Scientist: The binder covers a patch of strands and adjoining loops on a thioesterase family protein from Amycolatopsis.

The target sequence is: MVIPVRTVIYTVTEKDSVRAIELSPEFCRHKPAVMASARLVAVCEWPCMEQLREGLGPHQCSLGVFQHLRHTGPIPIGARIALAARCVSRSGPYSEWEVEVHDGFELVGSAHLGFVVVDQAEFERRRLHGKHPAEARSPVAGQDHEDVRSIVGLGI

The starting minibinder is: SDDEDREQARQRARIDSDDPEDRRQGIDWAIRQIAGLVDDFPEFREEFDDLRRRADALPDDDADESINLSIMLFLLLAMLQRAARAAR

Structure prediction before any mutation:
Amino acid sequence: MVIPVRTVIYTVTEKDSVRAIELSPEFCRHKPAVMASARLVAVCEWPCMEQLREGLGPHQCSLGVFQHLRHTGPIPIGARIALAARCVSRSGPYSEWEVEVHDGFELVGSAHLGFVVVDQAEFERRRLHGKHPAEARSPVAGQDHEDVRSIVGLGI
Amino acid sequence: SDDEDREQARQRARIDSDDPEDRRQGIDWAIRQIAGLVDDFPEFREEFDDLRRRADALPDDDADESINLSIMLFLLLAMLQRAARAAR
Repeated sequence: MVIPVRTVIYTVTEKDSVRAIELSPEFCRHKPAVMASARLVAVCEWPCMEQLREGLGPHQCSLGVFQHLRHTGPIPIGARIALAARCVSRSGPYSEWEVEVHDGFELVGSAHLGFVVVDQAEFERRRLHGKHPAEARSPVAGQDHEDVRSIVGLGI
Repeated sequence: SDDEDREQARQRARIDSDDPEDRRQGIDWAIRQIAGLVDDFPEFREEFDDLRRRADALPDDDADESINLSIMLFLLLAMLQRAARAAR
């Protein structure tokens, strides 16, 4: 099945500026007023997440696994950018996406993104629980079976 | 070619025009270019059809939608042109 390309428009605001970065704030405040690459990554994930959301079961969520961005043109604050997302690979709960970005003048970025779909409660139990020192794992709390539901074709 | 690149840049510049008819002509041009490419790349068909329907319904006084449609159409065109080159 071919997953269609979807496009969205995003308007860049002050919250997206490199000048708003809290890490090395003195250095960042003196940069040009352009979109931060980290914000562009998040905005590139948006159309992918929207398409993934359409196929999620009620207890599932999507999580980013990797993000490779090429930020090839400057994006001033106030710009409108179009983003087009394509799913280019799918293997069970894992998918890879390509996103292209245009500001009306030129292509200004591209991203290759990986996502995984998980059962949220199972993810929290298996991957997060042991990382909160105040939460102890019960010696007898293991699940008797793995209840992993594969969502085929995003439509269940 | 250089001539085709210059023509596309002229058409894209219409995104920023203050004249609604000028913006419409850029939209119509982009739609014609995409229509010539999209049959070979079915993953673009559904979104192209949606953008074309929105362009057909576009009121002359809706500048925001005109600009949004234009940027999305020129993005799709750029992606299709790259896909067509890679398929050679």

What holds them together?

Colleague: All structures and outcomes here are predictions from modeled complexes, not measurements. The binder's fourth helix lies across the strands, its third runs beside target Pro4 to Thr7, and its first reaches the loop carrying target Gly104 and Phe105.

Scientist: Taking that design as the current lead, what does E47R+M79Q do?

Colleague: It is computed to be strongly unfavorable. On helix three, Glu47 hydrogen-bonds to target Thr7, whereas arginine only touches target Val5. On helix four, Gln79 hydrogen-bonds to target Glu100 but gives up methionine's contact with target Ala84. Binder Glu43 and Phe44 also lose Val5.

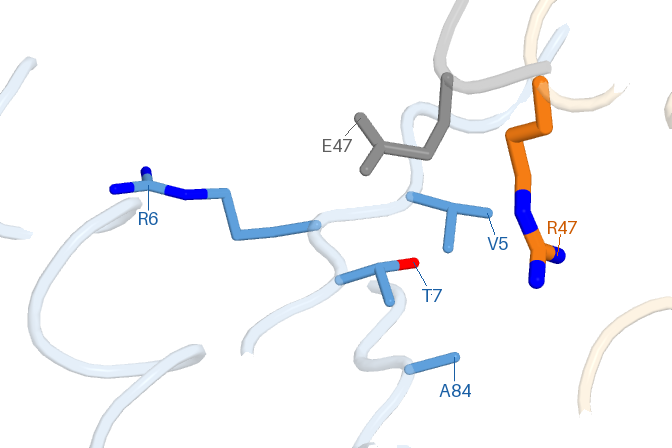
E47R beside target Val5, Arg6, Thr7 and Ala84, with the old side chain gray, the new orange and target residues blue. Here and below, any dashes link polar atoms that lie close in one sampled model; a bond that most other predictions lack is treated as absent in the text.

Scientist: And E47L+D64V?

Colleague: Also computed to be very unfavorable, with no reliable placement of the binder. Nonpolar side chains cannot reproduce Glu47's hydrogen bonds to target Thr7 or the salt bridge from Asp64, on helix four, to target Arg80. Either loss could matter.

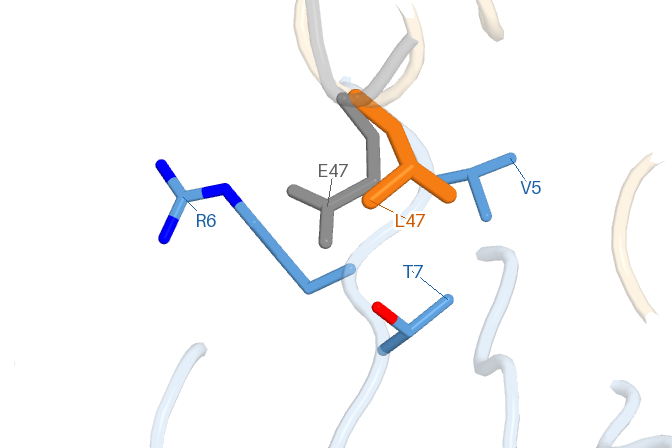
E47L overlaid on the earlier pose, near target Val5, Arg6 and Thr7.

Scientist: What about E43K+F44L, on helix three?

Colleague: That pair is computed to be unfavorable. Glu43 shares a backbone hydrogen bond with target Val5 and a salt bridge with target Arg86. Lysine loses both, plausibly through repulsion by the arginine, while Leu44 keeps phenylalanine's contact with Val5.

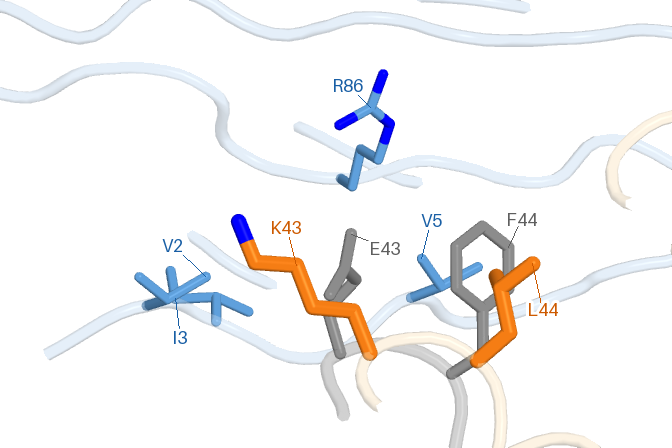
E43K+F44L with target Val2, Ile3, Val5 and Arg86.

Scientist: How does I71Y fare, on helix four?

Colleague: The computed effect is highly unfavorable. Tyrosine keeps isoleucine's contacts with target Arg80, Ala82 and Gly104 and adds Ile9 and Asp103. But binder Arg12 and Ile15 lose Gly104, so the ring may crowd helix one away from that loop.

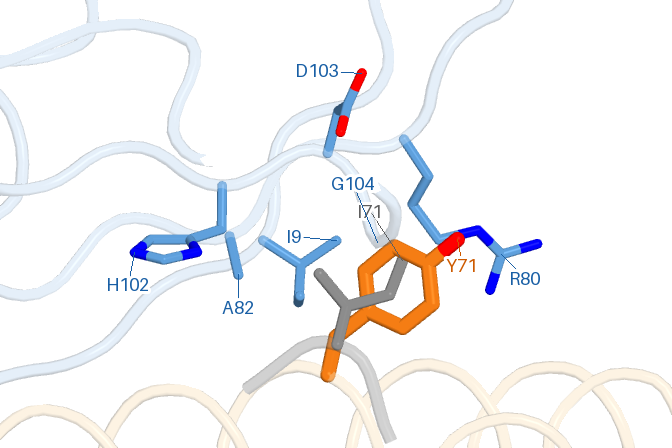
I71Y among target Ile9, Arg80, Ala82, Asp103 and Gly104.

Scientist: And R12Y+E43M+L75I?

Colleague: Together they are computed to be markedly unfavorable, and the complex is uncertain. They remove Arg12's hydrogen bond to the backbone of target Phe105 and Glu43's charge, and reshape the side chain over target Ala82 to Ala84. No single cause can be isolated.

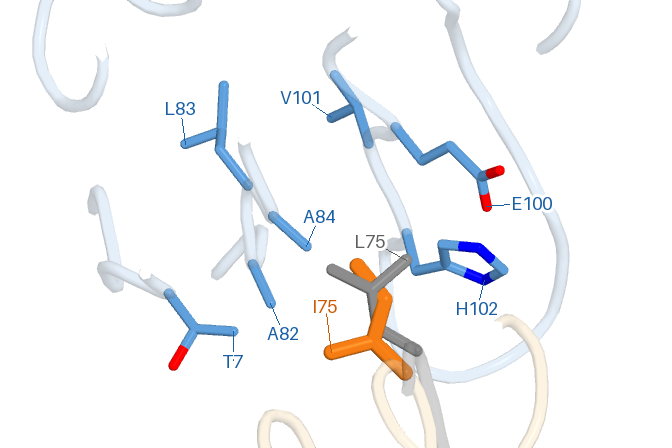
L75I near target Ala82, Leu83, Ala84, Glu100 and His102.

Scientist: What comes of E43A+I67K+M79D?

Colleague: This candidate is computed to be very unfavorable, with no dependable binding arrangement. Alanine cannot pair with target Arg86, and the helix-four changes would put like charges together: Lys67 by target Arg80, and Asp79 by target Glu100.

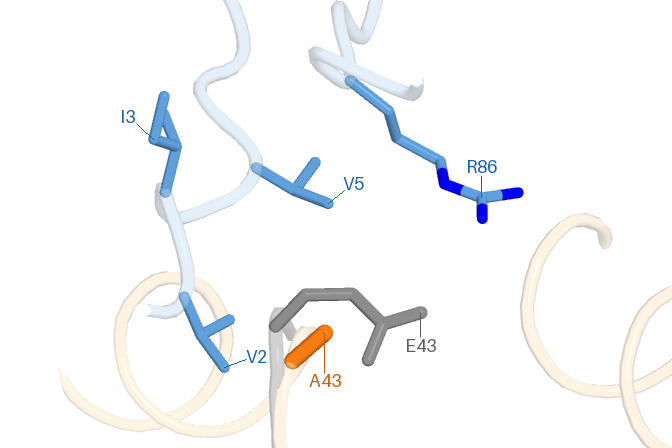
E43A overlaid on the earlier pose, near target Val5 and Arg86.

Scientist: What about L75A?

Colleague: It is computed to be favorable and becomes the current lead. Leucine touches target Ala82, Leu83, Ala84, Glu100 and His102, while alanine keeps only His102. Yet binder Ile71, Met72 and Asp16 newly reach target Ile9, Val8 and Phe105, respectively. A small side chain may let helix four settle better against the strands.

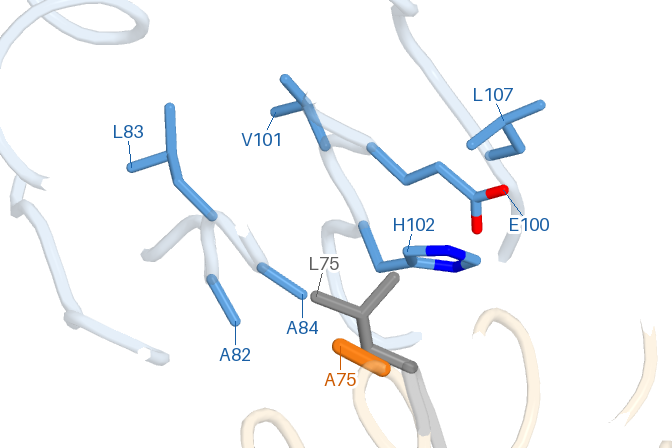
L75A facing target Ala82, Leu83, Ala84, Glu100 and His102.

Scientist: On that background, F44A+M72N+M79W?

Colleague: The trio is computed to be strongly unfavorable, leaving the binder's position unresolved. Alanine and asparagine remove nonpolar surface facing target Val5 and Thr7 to Ile9. Tryptophan may also be too rigid for the space Met79 fills near target Ala84.

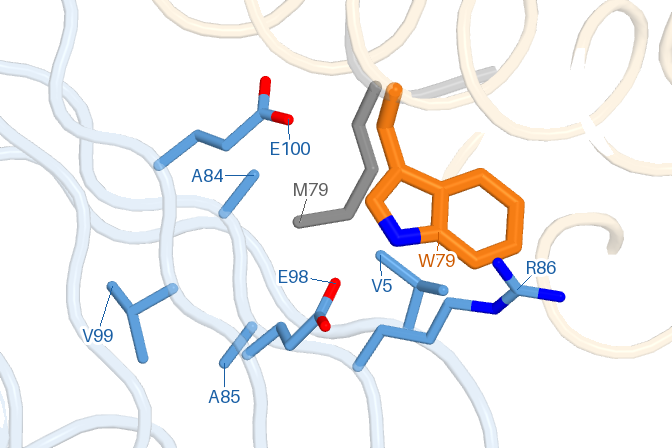
M79W overlaid on the earlier pose, near target Val5, Ala84, Arg86 and Glu100.

Scientist: And F44Y?

Colleague: One added hydroxyl is computed to be highly unfavorable. The ring still meets target Val5, but binder Glu43 loses its salt bridge to target Arg86. The hydroxyl may disturb that pairing, though the contacts hardly explain so large an effect.

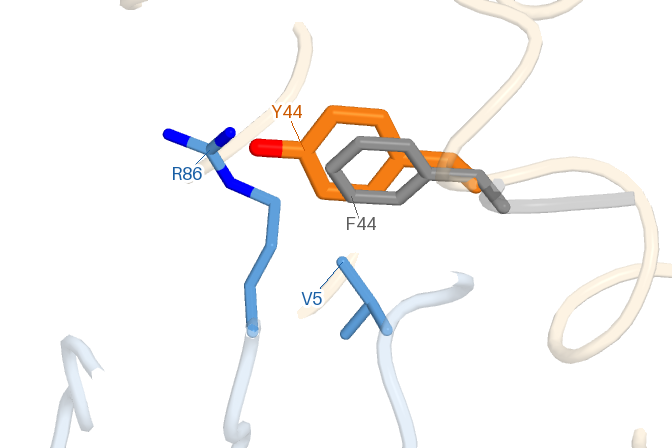
F44Y with target Val5 and Arg86.

Scientist: How about F44M+E47D+I71F?

Colleague: Computed to be very unfavorable, without a trustworthy complex. Methionine replaces the ring against target Val5, the shorter aspartate may miss target Thr7, and phenylalanine could crowd target Gly104, as tyrosine perhaps does. Their effects cannot be separated.

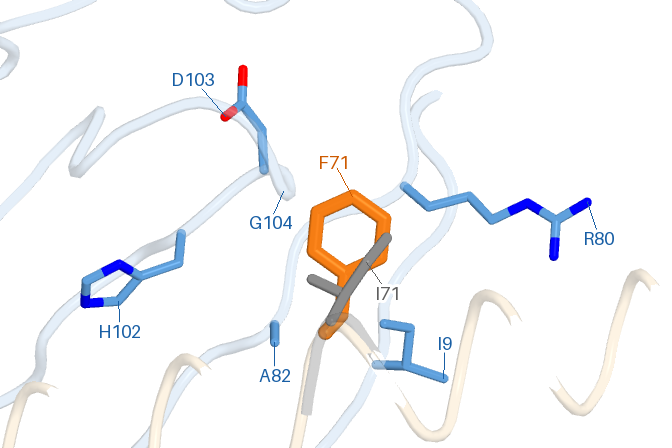
I71F overlaid on the earlier pose, near target Ile9, Ala82, Asp103 and Gly104.

Scientist: What does I67S+R82N do, on helix four?

Colleague: It is computed to be markedly unfavorable. Ser67 hydrogen-bonds to target Arg80 where isoleucine lay against it, and Asn82 hydrogen-bonds to target Glu100 where arginine formed a salt bridge. Short, neutral groups may be poor substitutes for that packing and charge pairing.

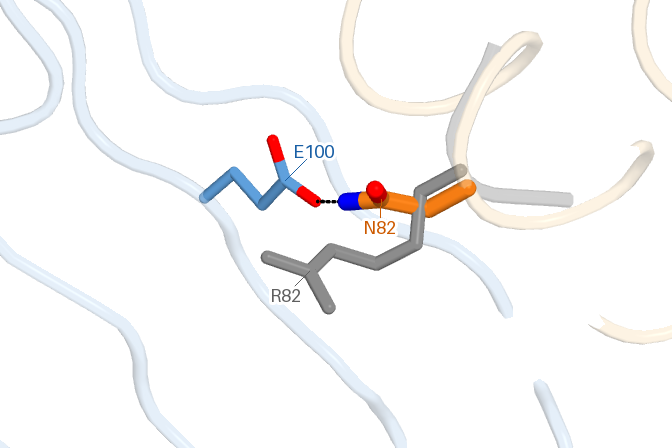
R82N beside target Glu100.

Scientist: And Q8E+Q25E+F74M?

Colleague: These are computed to be favorable, and all three carry forward. Positions 8 and 25, on helices one and two, make no lasting target contact before or after. On helix four, Met74 reaches target His102, which phenylalanine does not steadily touch, and binder Glu47 regains a hydrogen bond to target Thr7. The methionine may help, but so might the added negative charge.

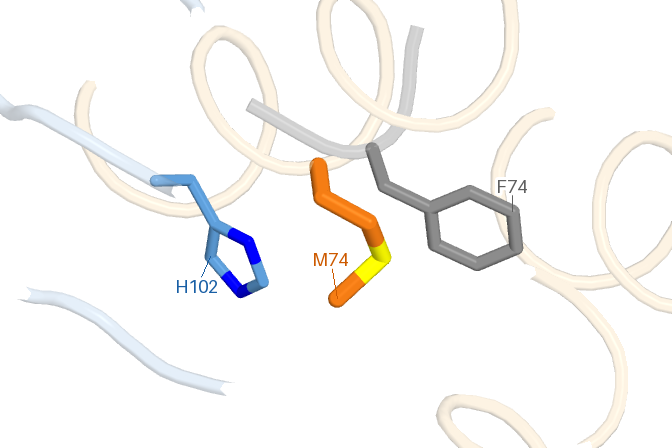
F74M beside target His102.

Scientist: What follows from N68D+M74W, both on helix four?

Colleague: The pair is computed to be favorable, making it the current lead. Asp68 stays against target Ile9 and turns asparagine's hydrogen bond with target Arg80 into a salt bridge, while binder Asp64 loses its own. Trp74 keeps the contact with target His102, which binder Arg12 now joins. Charge pairing or the broader ring could account for the gain.

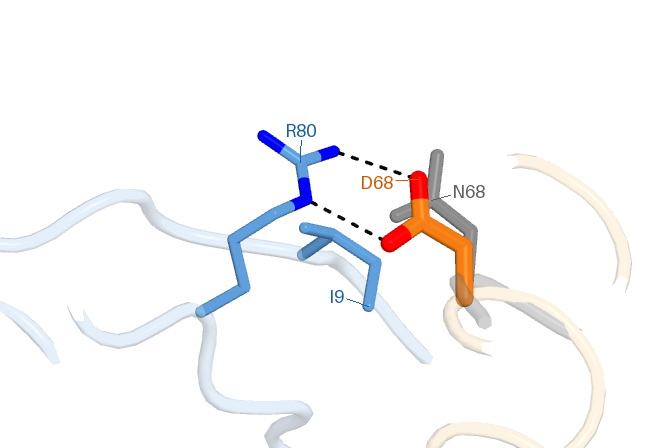
N68D with target Ile9 and Arg80.

Scientist: And M79E+A83D?

Colleague: That is computed to be strongly unfavorable. Both acids form salt bridges with target Arg86, which Ala83 only grazed, but binder Glu43 loses its bridge there. Glu79 also drops methionine's contacts with target Glu98 and Val99 and sits close to the like-charged target Glu100. The new pairings probably compete with an existing one.

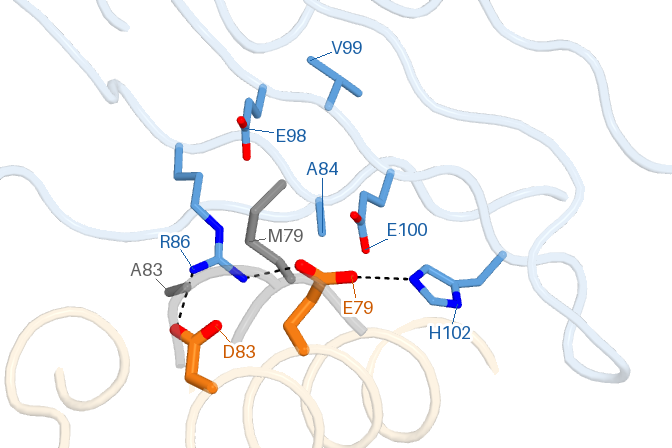
M79E+A83D among target Arg86, Glu98, Val99 and Glu100.

Scientist: What about A75F?

Colleague: It is computed to be very unfavorable. Alanine here touches just target Ala82, while the ring adds Thr7, Leu83, Ala84, Glu100 and His102. However, binder Arg12 loses its hydrogen bond to target Phe105, and binder Glu43 its bridge to target Arg86. As with leucine, bulk seems to spoil the surrounding fit.

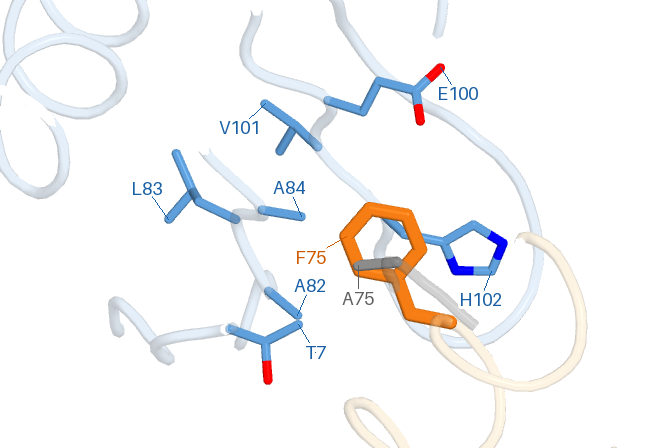
A75F facing target Thr7, Ala82, Ala84, Glu100 and His102.

Scientist: And E46K, on helix three?

Colleague: It is computed to be roughly neutral, so the current lead stays. Lysine trades glutamate's salt bridge with target Arg6 for contact with target Pro4, and binder Glu47 loses its Arg6 bridge too. Those pairings appear dispensable, or are offset by binder Met72 reaching target Val8 and Ala82.

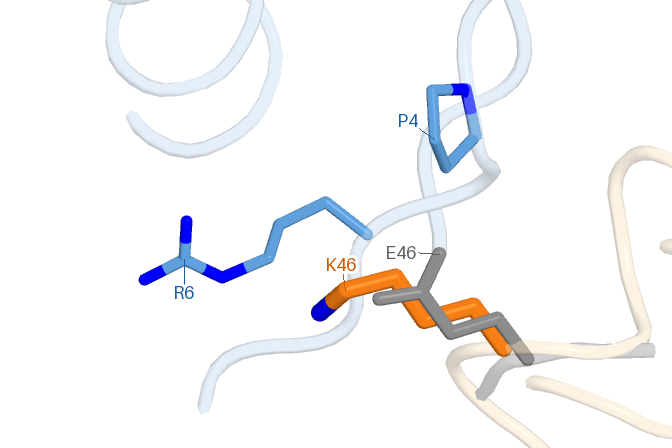
E46K with target Pro4 and Arg6.

Scientist: How does E43F+I71V do?

Colleague: The computed result is highly unfavorable. Phe43 keeps the backbone hydrogen bond to target Val5 but cannot form a salt bridge with target Arg86. Val71 retains all of isoleucine's partners, which points toward the lost charge, though a looser fit could contribute.

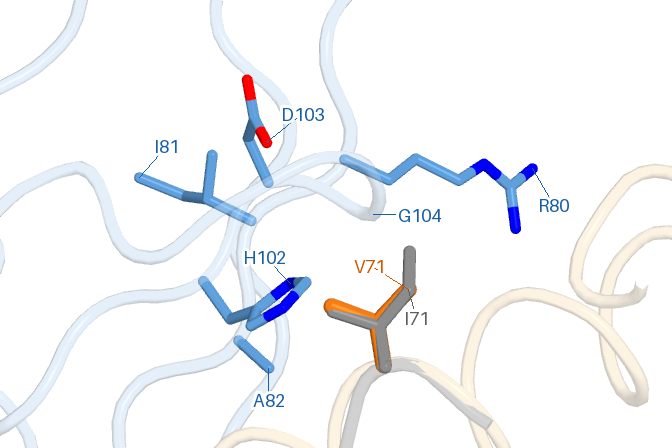
I71V near target Ala82, His102, Asp103 and Gly104.

Scientist: And R12A+M79R?

Colleague: It is computed to be strongly unfavorable, and no clear docking emerges. Alanine lacks Arg12's reach to target His102 and Phe105. Arg79 could pair with target Glu100, but it would also bring positive charge near target Arg86, where methionine fits uncharged.

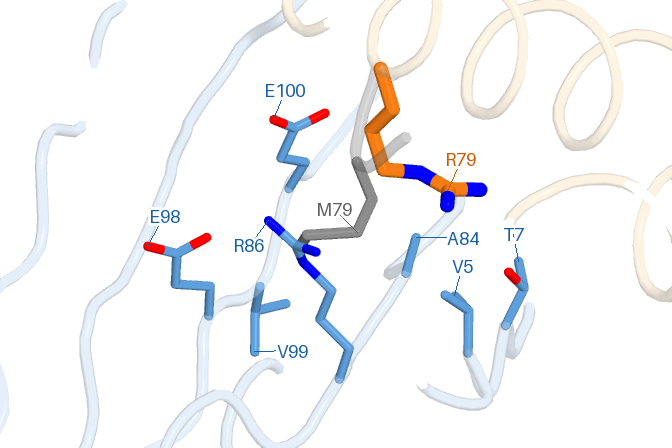
M79R near target Ala84, Arg86, Glu98 and Glu100.

Scientist: Which design is best overall?

Colleague: The one carrying Q8E+Q25E+N68D+F74W+L75A. It is computed to be far more favorable than the start, with a confidently modeled interface.

Its sequence is: SDDEDREEARQRARIDSDDPEDRREGIDWAIRQIAGLVDDFPEFREEFDDLRRRADALPDDDADESIDLSIMLWALLAMLQRAARAAR

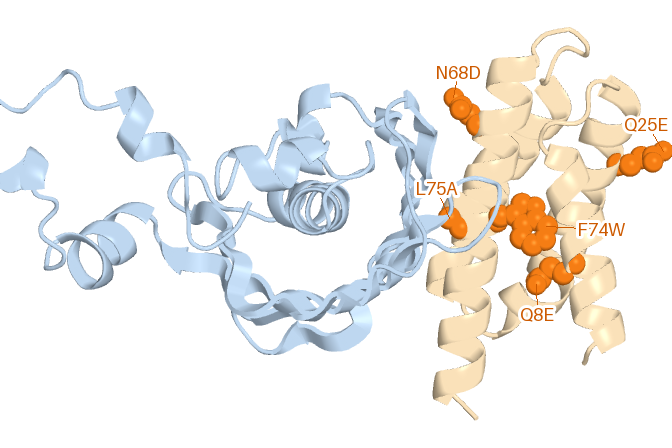
The final complex, with the target pale blue, the binder pale orange and side chains that differ from the start as orange spheres.

Scientist: So what does this target want from a binder?

Colleague: The predictions favor a small residue at binder position 75, over target Ala82, surrounded by nonpolar ones: Ile71 by target Gly104, Met72 by target Thr7 and Ile9, Trp74 by target His102, and Met79 by target Ala84. Binder Phe44 covers target Val5.

Around that core, they favor matched polar partners: binder Glu43 with target Arg86, Asp68 with target Arg80, Arg82 with target Glu98 and Glu100, Glu47 with target Thr7, and Arg12 with the backbone of target Phe105. Binder position 46 tolerates either charge.

They disfavor bulk at binder position 75 and tyrosine at 44 or 71. Replacing Glu43, Glu47 or Met79 also looks risky, though that evidence comes from combined changes. Above all, avoid extra contacts at one position that displace those of its neighbors.